Side-chain replacements in a nanobody against a YceI-like protein

The target is a lipid/polyisoprenoid-binding YceI-like domain-containing protein from Acetobacteraceae, possibly shown as just one domain.

Target sequence: MRFSLRSVFTAIALSCSVPAVASAQVVTDASQIQPGYYRVEPQHTQVSFTVLHFGFSVFEGLFSGASGVLRLDPRQPEASSLSVSVPVSSVLTTNSKLMEELKGSEWLAAGQFPKAEFVSVSVKQTGPNDALVSGNLTLHGITHPETLRVHFLGAGVNMLDKKYTVGFDATATIRRSDFGVRMFIPYVSDEVELRIAAAFERQDVAVPAGSDDR

Starting nanobody (the binder): QVQLVETGGGLVQAGGSLRLSCAASGRTFSDYIIAWFRQAPGTEREFVALIFWNGNSFYADSVKGRFVISRDNDKNMAYLQMNSLKSEDTAIYYCGATRNMDLFIIYLPDEFDYWGQGTQVTVSS

The two are predicted to dock like this:
């Protein structure tokens, strides 16, 4: 920082002038997103889930370590496509024994089915910053159609790594019985509420779907 | 402290029925969740069914529709009615008691504080 104390010498001798910090510019209009191919940024992408325990207690967990690709076309949003994968072994809860059981054979069976995968089929714009993304969710070895309600948060250059980044929130309601995960229905709810925070970094060239799933 | 004793095991033909009983001694039986587990030779102890204090129940998929768990809190008894028995049902059946509050783990054998000694069920073809 270069102080201009010499320039204010005659007016305010004891004042310390600090240059204004340049603010990052964030685009919040989805029509202004740069088109192209994007890769999941895993440190800022999480999937949280909730179920009801006996109908009156909410239990929450979280998945991380997502990978995948997004083809984004803000001029033709319906032409956009998404392919993402989440390791089931990434599950976090407030209890380590519970985390192990969720990965076990009575629940998600991560040893047999190590990834949850979503591949989009269609995108329907429902507002300036909103879309329904229909696709196929594969969980516990079963593929079932699901729809994400997606909201664009913002886009800009990440000041830490200089990469153009887009952010979204999404929600969905799924039924775990559609994926063969039936333990303790109805005492642990069949309905699972998903909340997704997702970040994607723009790439210079197209990237293959699932290239990070090794 | 609770003590559990299973009775009613035996030899039965495939398609037959048996009723297992779990007699509890000690105070506060009605405070416990009661479950049946089974163990076949060379396997780990596996969950069969459980029953809450109010009579609500949950079953493993392998027995759903064939087995009925029940309890009589006044008599300190729990029961397992086993119908349409298959050779795969051959095992030692154990009654267990727990006060665990977590449905995600309640079916694990190590979450049970008290066990009976078991009763043998053998289903012949």
């Amino acid at each position: 920082m270069r102080f201009s104390l010499r320039s204010v010498f005659t007016a305010i001798a004891l004042s310390c002038s600090v240059p204004a910090v340049a603010s990052a510019q964030v685009v919040t209009d989805a029509s202004q997103i740069q088109p192209g191919y994007y890769r999941v940024e895993p440190q800022h992408t999480q999937v949280s889930f909730t179920v009801l325990h006996f109908g009156f207690s909410v239990f929450e967990g979280l998945f991380s370590g997502a990978s995948g690709v997004l083809r984004l076309d803000p001029r033709q949003p319906e032409a956009s496509s998404l392919s993402v994968s989440v390791p089931v072994s990434s599950v976090l809860t407030t209890n380590s024994k519970l985390m192990e059981e969720l990965k076990g054979s009575e629940w998600l069976a991560a040893g047999q089915f190590p990834k949850a995968e979503f591949v989009s089929v269609s995108v329907k714009q429902t507002g300036p910053n909103d879309a329904l993304v229909s696709g196929n969710l594969t969980l516990h070895g079963i593929t079932h159609p699901e729809t994400l309600r997606v909201h664009f948060l913002g886009a800009g250059v990440n000041m830490l790594d200089k990469k153009y980044t887009v952010g979204f929130d999404a929600t969905a309601t799924i039924r775990r019985s559609d994926f063969g995960v039936r333990m303790f229905i109805p005492y642990v709810s069949d309905e699972v509420e998903l909340r997704i925070a997702a970040a994607f970094e723009r790439q210079d060239v197209a990237v293959p779907a699932g290239s990070d799933d090794r | 402290q609770v003590q559990l004793v299973e009775t009613g095991g035996g030899l039965v033909q495939a398609g037959g029925s048996l009723r297992l009983s779990c007699a509890a001694s000690g105070r506060t039986f009605s405070d416990y969740i009661i479950a049946w587990f089974r163990q076949a030779p060379g396997t780990e102890r596996e969950f069969v069914a459980l029953i809450f204090w109010n009579g609500n129940s949950f079953y493993a998929d392998s027995v759903k529709g064939r087995f009925v768990i029940s309890r009589d809190n006044d008599k300190n008894m729990a029961y397992l009615q086993m119908n349409s028995l298959k050779s795969e049902d051959t095992a030692i059946y154990y009654c267990g008691a727990t006060r665990n509050m977590d449905l995600f783990i309640i079916y694990l054998p190590d979450e049970f504080d008290y066990w009976g000694q078991g009763t043998q069920v053998t289903v012949s073809s």

The target's site spans strand residues V51, H53 and F59, helical residues K97, L98 and E101, and loop residues including F54, N95, E106, W107, M183, F184, Y187 and V188. Numbering is sequential along each chain and follows no antibody scheme. Every structure and binding change here is computed, with designs judged by a score and not by experiment. All replacements are in the binder, and each variant is built on and compared with the running best, initially the starting nanobody.

1. Problem: In CDR3, I105 rests against target K97 and E101, while Y107 hydrogen-bonds to target E101 and W107 and contacts E106, M183 and F184. What follows from I to H at position 105 and Y to T at position 107? Solution: Predicted binding is reduced, and the variant cannot be placed reliably. Threonine is probably too short to span tyrosine's partners, though histidine may also contribute.

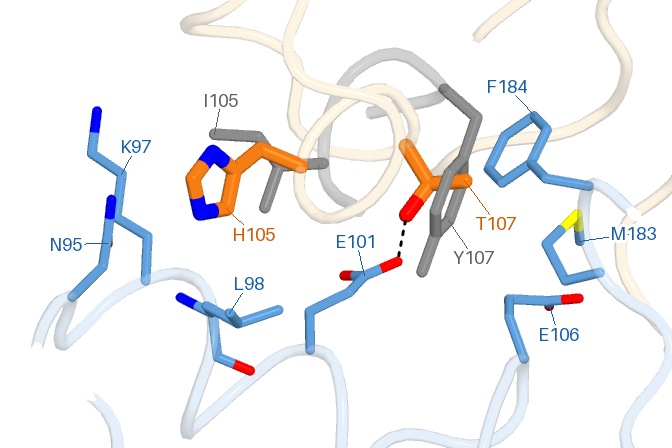
Y107T and I105H near target K97, E101, M183 and F184, with old side chains gray, new ones orange and target residues blue. Each close-up shows one of several predicted models, with close polar atoms joined by dashes; the text goes by what most predictions agree on, which may be fewer bonds.

2. Problem: CDR3's F104 nestles among target F59, L98, L102, W107 and V188, and L108 touches target E101. How do F to Q at position 104 and L to N at position 108 fare? Solution: The variant is inferior by the score, with an uncertain binding mode. Both replacements trade hydrocarbon for an amide, which likely suits the greasy pocket around position 104 especially poorly.

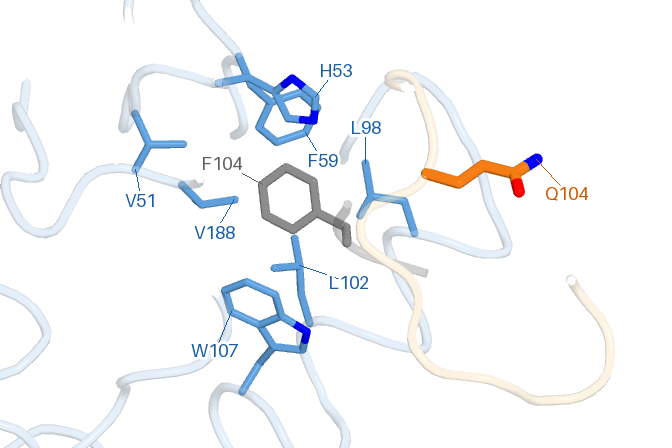
F104Q, laid onto the earlier design's pose, among target F59, L98, W107 and V188.

3. Problem: In CDR3, M101 grazes target H53, and E111 forms a salt bridge with target K97. What comes of M to R at position 101 and E to S at position 111? Solution: Predicted binding is essentially unchanged, and neither replacement is kept. Neither new residue holds a lasting contact. Binder Y107 gains packing against target W107, while binder L103 loses its backbone hydrogen bond to H53. The salt bridge seems dispensable, unless arginine offsets its loss.

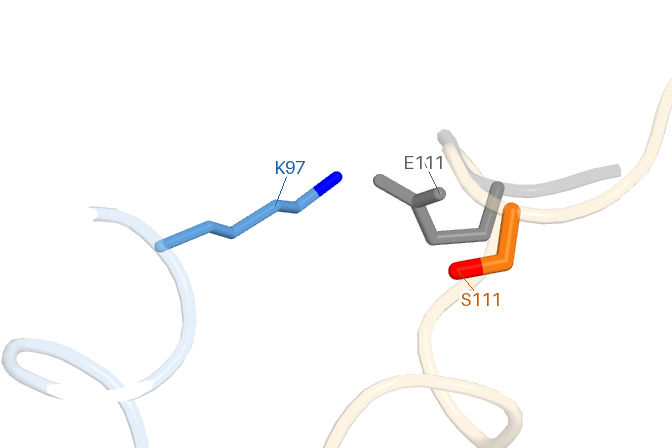
E111S beside target K97.

4. Problem: F52 in CDR2 lies against target F54 and Y187, and L108 against target E101. What happens with F to L at position 52 and L to K at position 108? Solution: The pair is predicted to weaken binding, and no dependable complex emerges. Lysine could in principle pair with E101, but target K97 may repel it. Branched leucine may also fit the two target rings poorly.

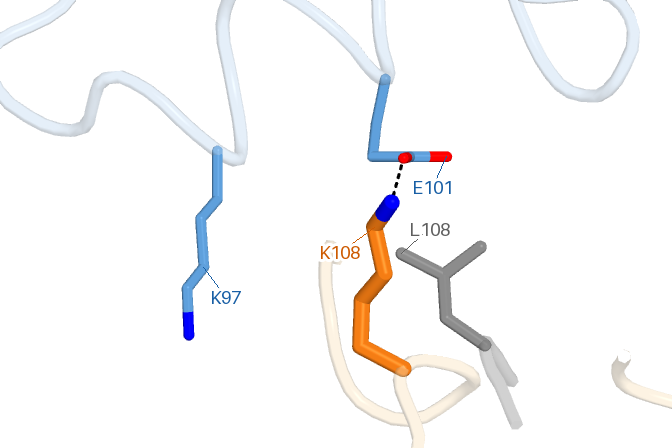
L108K near target K97 and E101.

5. Problem: In CDR3, I106 contacts target F184, and D110 just brushes target K97. What is the effect of I to Q at position 106 and D to Y at position 110? Solution: Predicted binding is reduced, and the variant's placement is unclear. Losing a nonpolar neighbor for F184 or a negative charge near K97 could each be responsible.

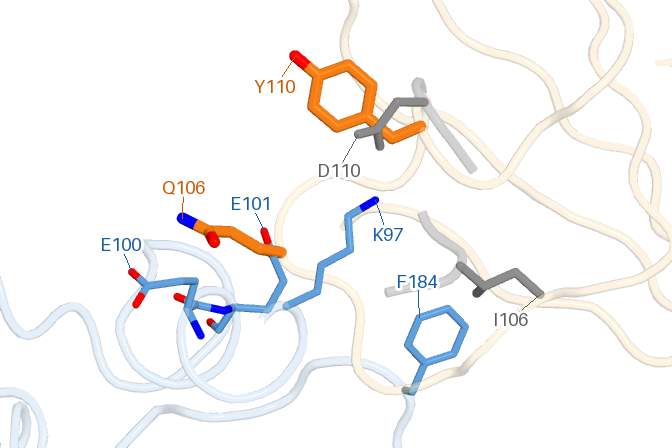
I106Q and D110Y, laid onto the earlier design's pose, near target K97 and F184.

6. Problem: F58 in CDR2 covers target M183, F184 and Y187, and Y107 links target E101 and W107 to the M183 loop. How does the binder respond to F to L at position 58 and Y to D at position 107? Solution: By the score it is inferior, and it lacks a trustworthy pose. Two rings leave the same hydrophobic patch, and aspartate would probably be repelled by target E101 and E106.

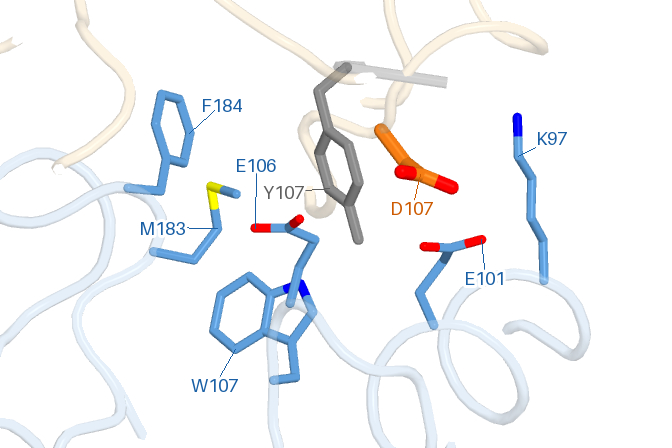
Y107D near target E101, E106, W107, M183 and F184.

7. Problem: M101 skims target H53, and F104 occupies the pocket lined by target F59, L98, L102, W107 and V188. What do M to R at position 101 and F to Y at position 104 bring? Solution: Predicted binding is greatly improved, making this the running best. Y104 contacts target H53, F59, L98 and V188, while R101 has no lasting partner. Binder D102 gains a hydrogen bond to target N95, and L103 loses its backbone bond to H53. Since R101 brought no net gain in variant 3, tyrosine is the likelier cause, perhaps by keeping the ring while offering a polar tip near H53.

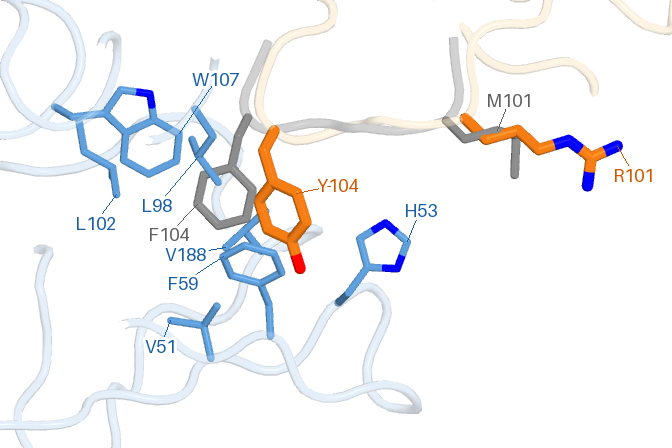
F104Y and M101R, with target H53, F59, L98, W107 and V188.

8. Problem: L50 in CDR2 touches target F184, and E111 pairs with target K97. Where do L to I at position 50 and E to D at position 111 lead? Solution: The variant is inferior by the score, and its pose shifts. I50 still meets F184, but D111 lies against the like-charged target E101. Binder F47 picks up target E106 and M183, F52 leaves F54 and Y187 for F184, and S57 loses its backbone hydrogen bond to Y187. Because serine was tolerated at position 111, repulsion and the displaced CDR2 are likelier causes than the missing salt bridge.

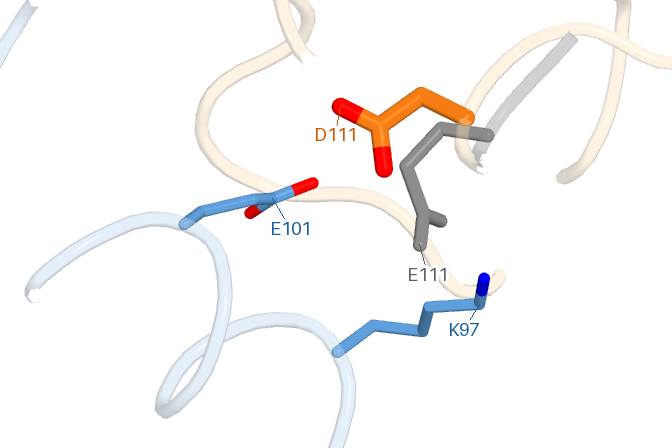
E111D near target K97 and E101, with the old binder laid onto the new pose.

9. Problem: L50 leans on target F184, as does Y107, which also hydrogen-bonds to target E101 and W107. What results from L to R at position 50 and Y to S at position 107? Solution: Predicted binding is sharply reduced, with no credible docking. Serine keeps a hydroxyl but probably lacks the reach to use it, and arginine brings charge to a nonpolar contact.

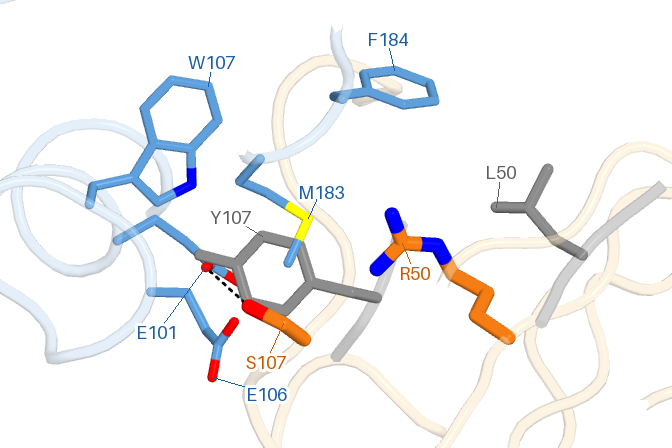
Y107S and L50R, with target E101, W107, M183 and F184.

10. Problem: Y104 sits among target H53, F59, L98 and V188, while F112 in CDR3 has no regular target partner. How do Y to F at position 104 and F to Y at position 112 compare? Solution: They are predicted to weaken binding. F104 keeps those neighbors and adds target V51 and W107, and Y112 remains unengaged. Binder L108 gains contact with K97, but a salt bridge between binder D61 and target R182 disappears. The result suggests that the hydroxyl at position 104 matters more than extra contacts, though no hydrogen bond from it is identified.

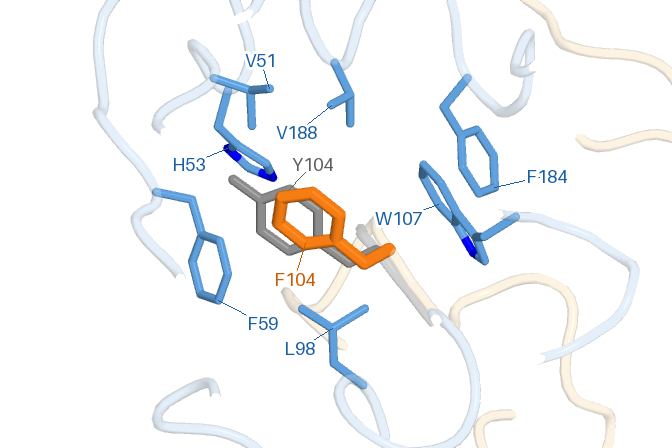
Y104F among target V51, H53, F59, L98, W107 and V188.

11. Problem: N56 in CDR2 rests on target Y187, and I106 on target F184. What about N to R at position 56 and I to V at position 106? Solution: The variant is far inferior by the score, and its position on the target is unresolved. Arginine may crowd Y187, or the shorter valine may support CDR3 less well.

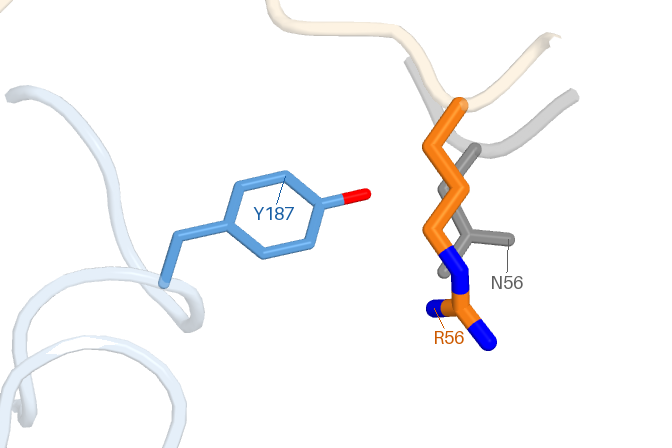
N56R beside target Y187.

12. Problem: F58 lies over target M183 and F184, and L108 meets target E101. What follows F to A at position 58 and L to E at position 108? Solution: These replacements are predicted to weaken binding greatly, leaving no well-defined complex. Alanine likely uncovers the hydrophobic loop, while glutamate would face E101's like charge.

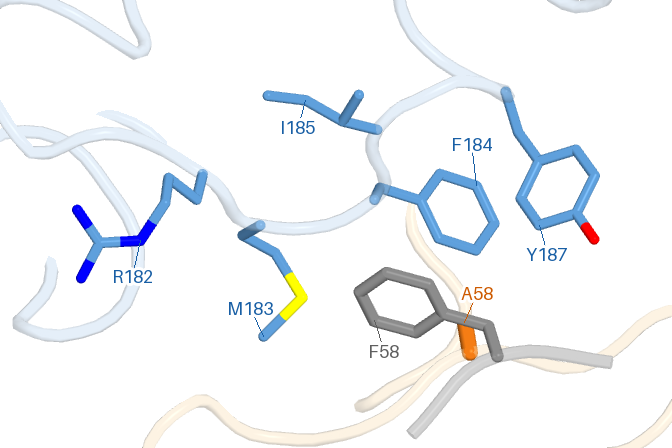
F58A near target M183, F184 and Y187.

13. Problem: N56 contacts target Y187, and Y107 reaches target E101, E106, W107, M183 and F184. How do N to W at position 56 and Y to G at position 107 perform? Solution: Predicted binding is greatly reduced, and no pose is convincing. Glycine removes the whole side chain and may loosen CDR3, while tryptophan may be too bulky beside Y187.

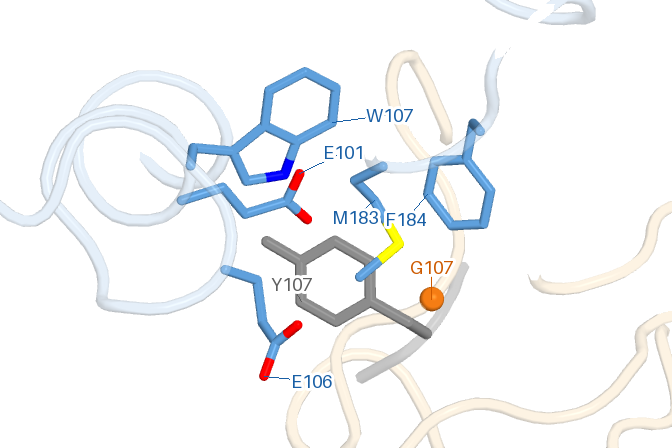
Y107G near target E101, E106, W107, M183 and F184.

14. Problem: D102 in CDR3 hydrogen-bonds to target N95, and F112 makes no consistent contact. What comes of D to Q at position 102 and F to Y at position 112? Solution: The variant is superior by the score and becomes the running best. Q102 only grazes target H53 and N95, and Y112 stays unengaged. Binder L103 regains its backbone hydrogen bond to H53 but loses its packing there, and the binder's L50 and D61 lose target F184 and R182, respectively. Y112 also appeared in the inferior variant 10, so glutamine may be responsible, perhaps by letting the CDR3 backbone settle against H53.

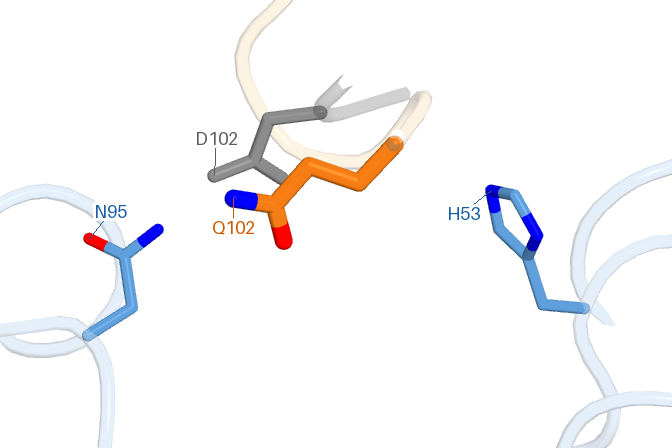
D102Q near target H53 and N95.

15. Problem: F52 touches target F54 and Y187, and I105 lies along target K97, L98 and E101. What happens with F to M at position 52 and I to L at position 105? Solution: The pair is predicted to strengthen binding and joins the running best. Both new residues keep the same partners, so the contacts do not explain the gain. Flexible methionine may adapt to the rings better than leucine did at position 52, or L105 may fit the helix more snugly.

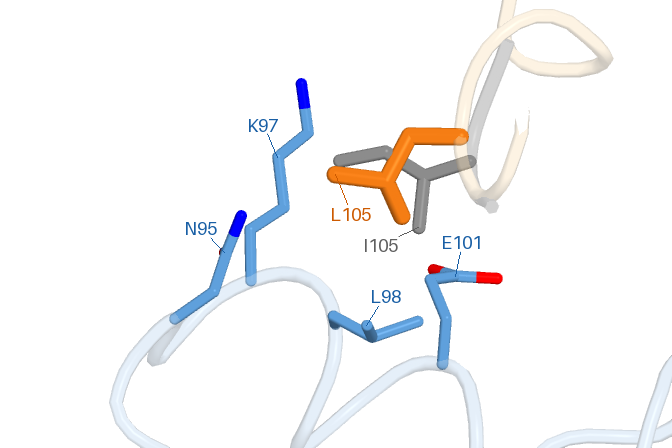
I105L near target N95, K97, L98 and E101.

16. Problem: L103 in CDR3 makes a backbone hydrogen bond to target H53 and contacts F184 and Y187, while I106 now only brushes F184. What is the effect of L to D at position 103 and I to K at position 106? Solution: By the score the variant is far inferior, with no reliable placement. Both charges would sit by aromatic surface, where shedding their water is probably costly.

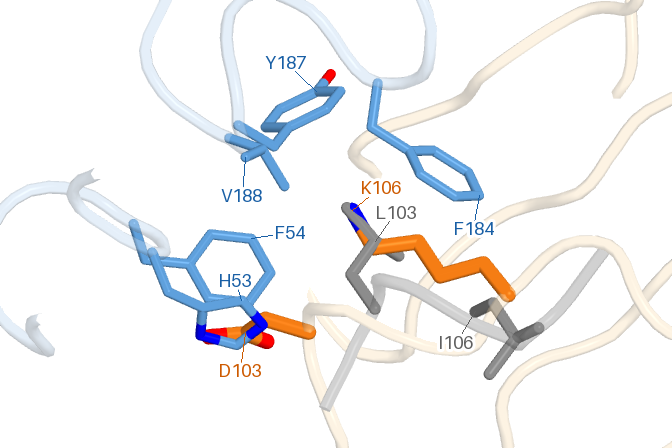
L103D and I106K, laid onto the earlier design's pose, near target H53, F184 and Y187.

17. Problem: R101 lightly touches target H53, and L103 connects target H53 with F184 and Y187. How do R to D at position 101 and L to E at position 103 fare? Solution: Predicted binding is much reduced. D101 has no stable partner, and E103 hydrogen-bonds to and rests against H53 but leaves F184 and Y187. Binder Q102 gains a hydrogen bond to N95, while M52 loses Y187. The new polar bonds apparently cannot repay the lost hydrophobic contact.

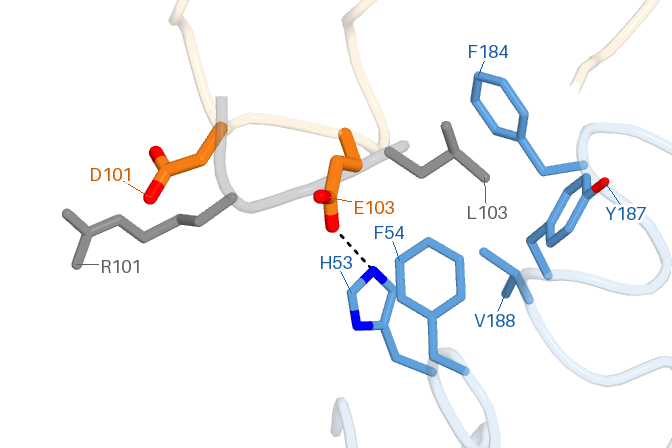
L103E and R101D, with target H53, F54, F184, Y187 and V188.

The overall best is variant 15, which is far superior to the start by the score and has a confidently predicted interface. It carries M52, R101, Q102, Y104, L105 and Y112.

Final sequence: QVQLVETGGGLVQAGGSLRLSCAASGRTFSDYIIAWFRQAPGTEREFVALIMWNGNSFYADSVKGRFVISRDNDKNMAYLQMNSLKSEDTAIYYCGATRNRQLYLIYLPDEYDYWGQGTQVTVSS

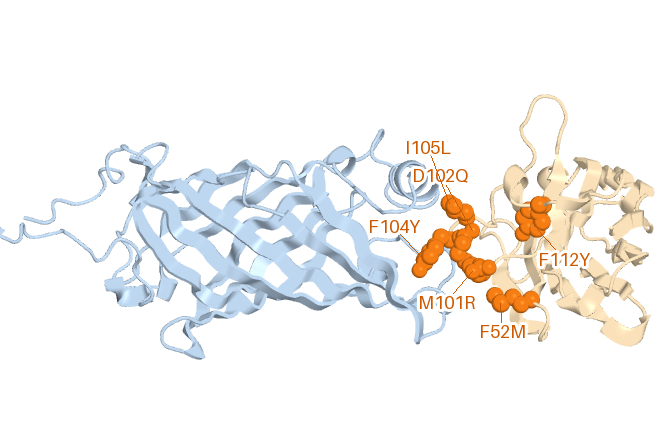
The whole final complex, with the target pale blue, the binder pale orange and side chains that differ from the start as orange spheres.

The predictions favor a largely hydrophobic interface led by CDR3, although paired replacements leave individual contributions uncertain. Binder position 104 wants an aromatic ring, preferably tyrosine, among target H53, F59, L98 and V188. Position 107 wants tyrosine, which hydrogen-bonds to target E101 and W107 while covering M183 and F184. Leucine suits position 103, beside target F184 and Y187, and positions 105 and 108, along the helix. In CDR2, M52, compact N56, the S57 backbone and aromatic F58 surround target Y187. Binder D110 and E111 pair with target K97, though E111 appears less important.

The predictions disfavor small side chains at binder positions 58 and 107, bulky ones at 56, polar or charged ones at 50, 103, 106 and 108, and new acidic groups facing target E101.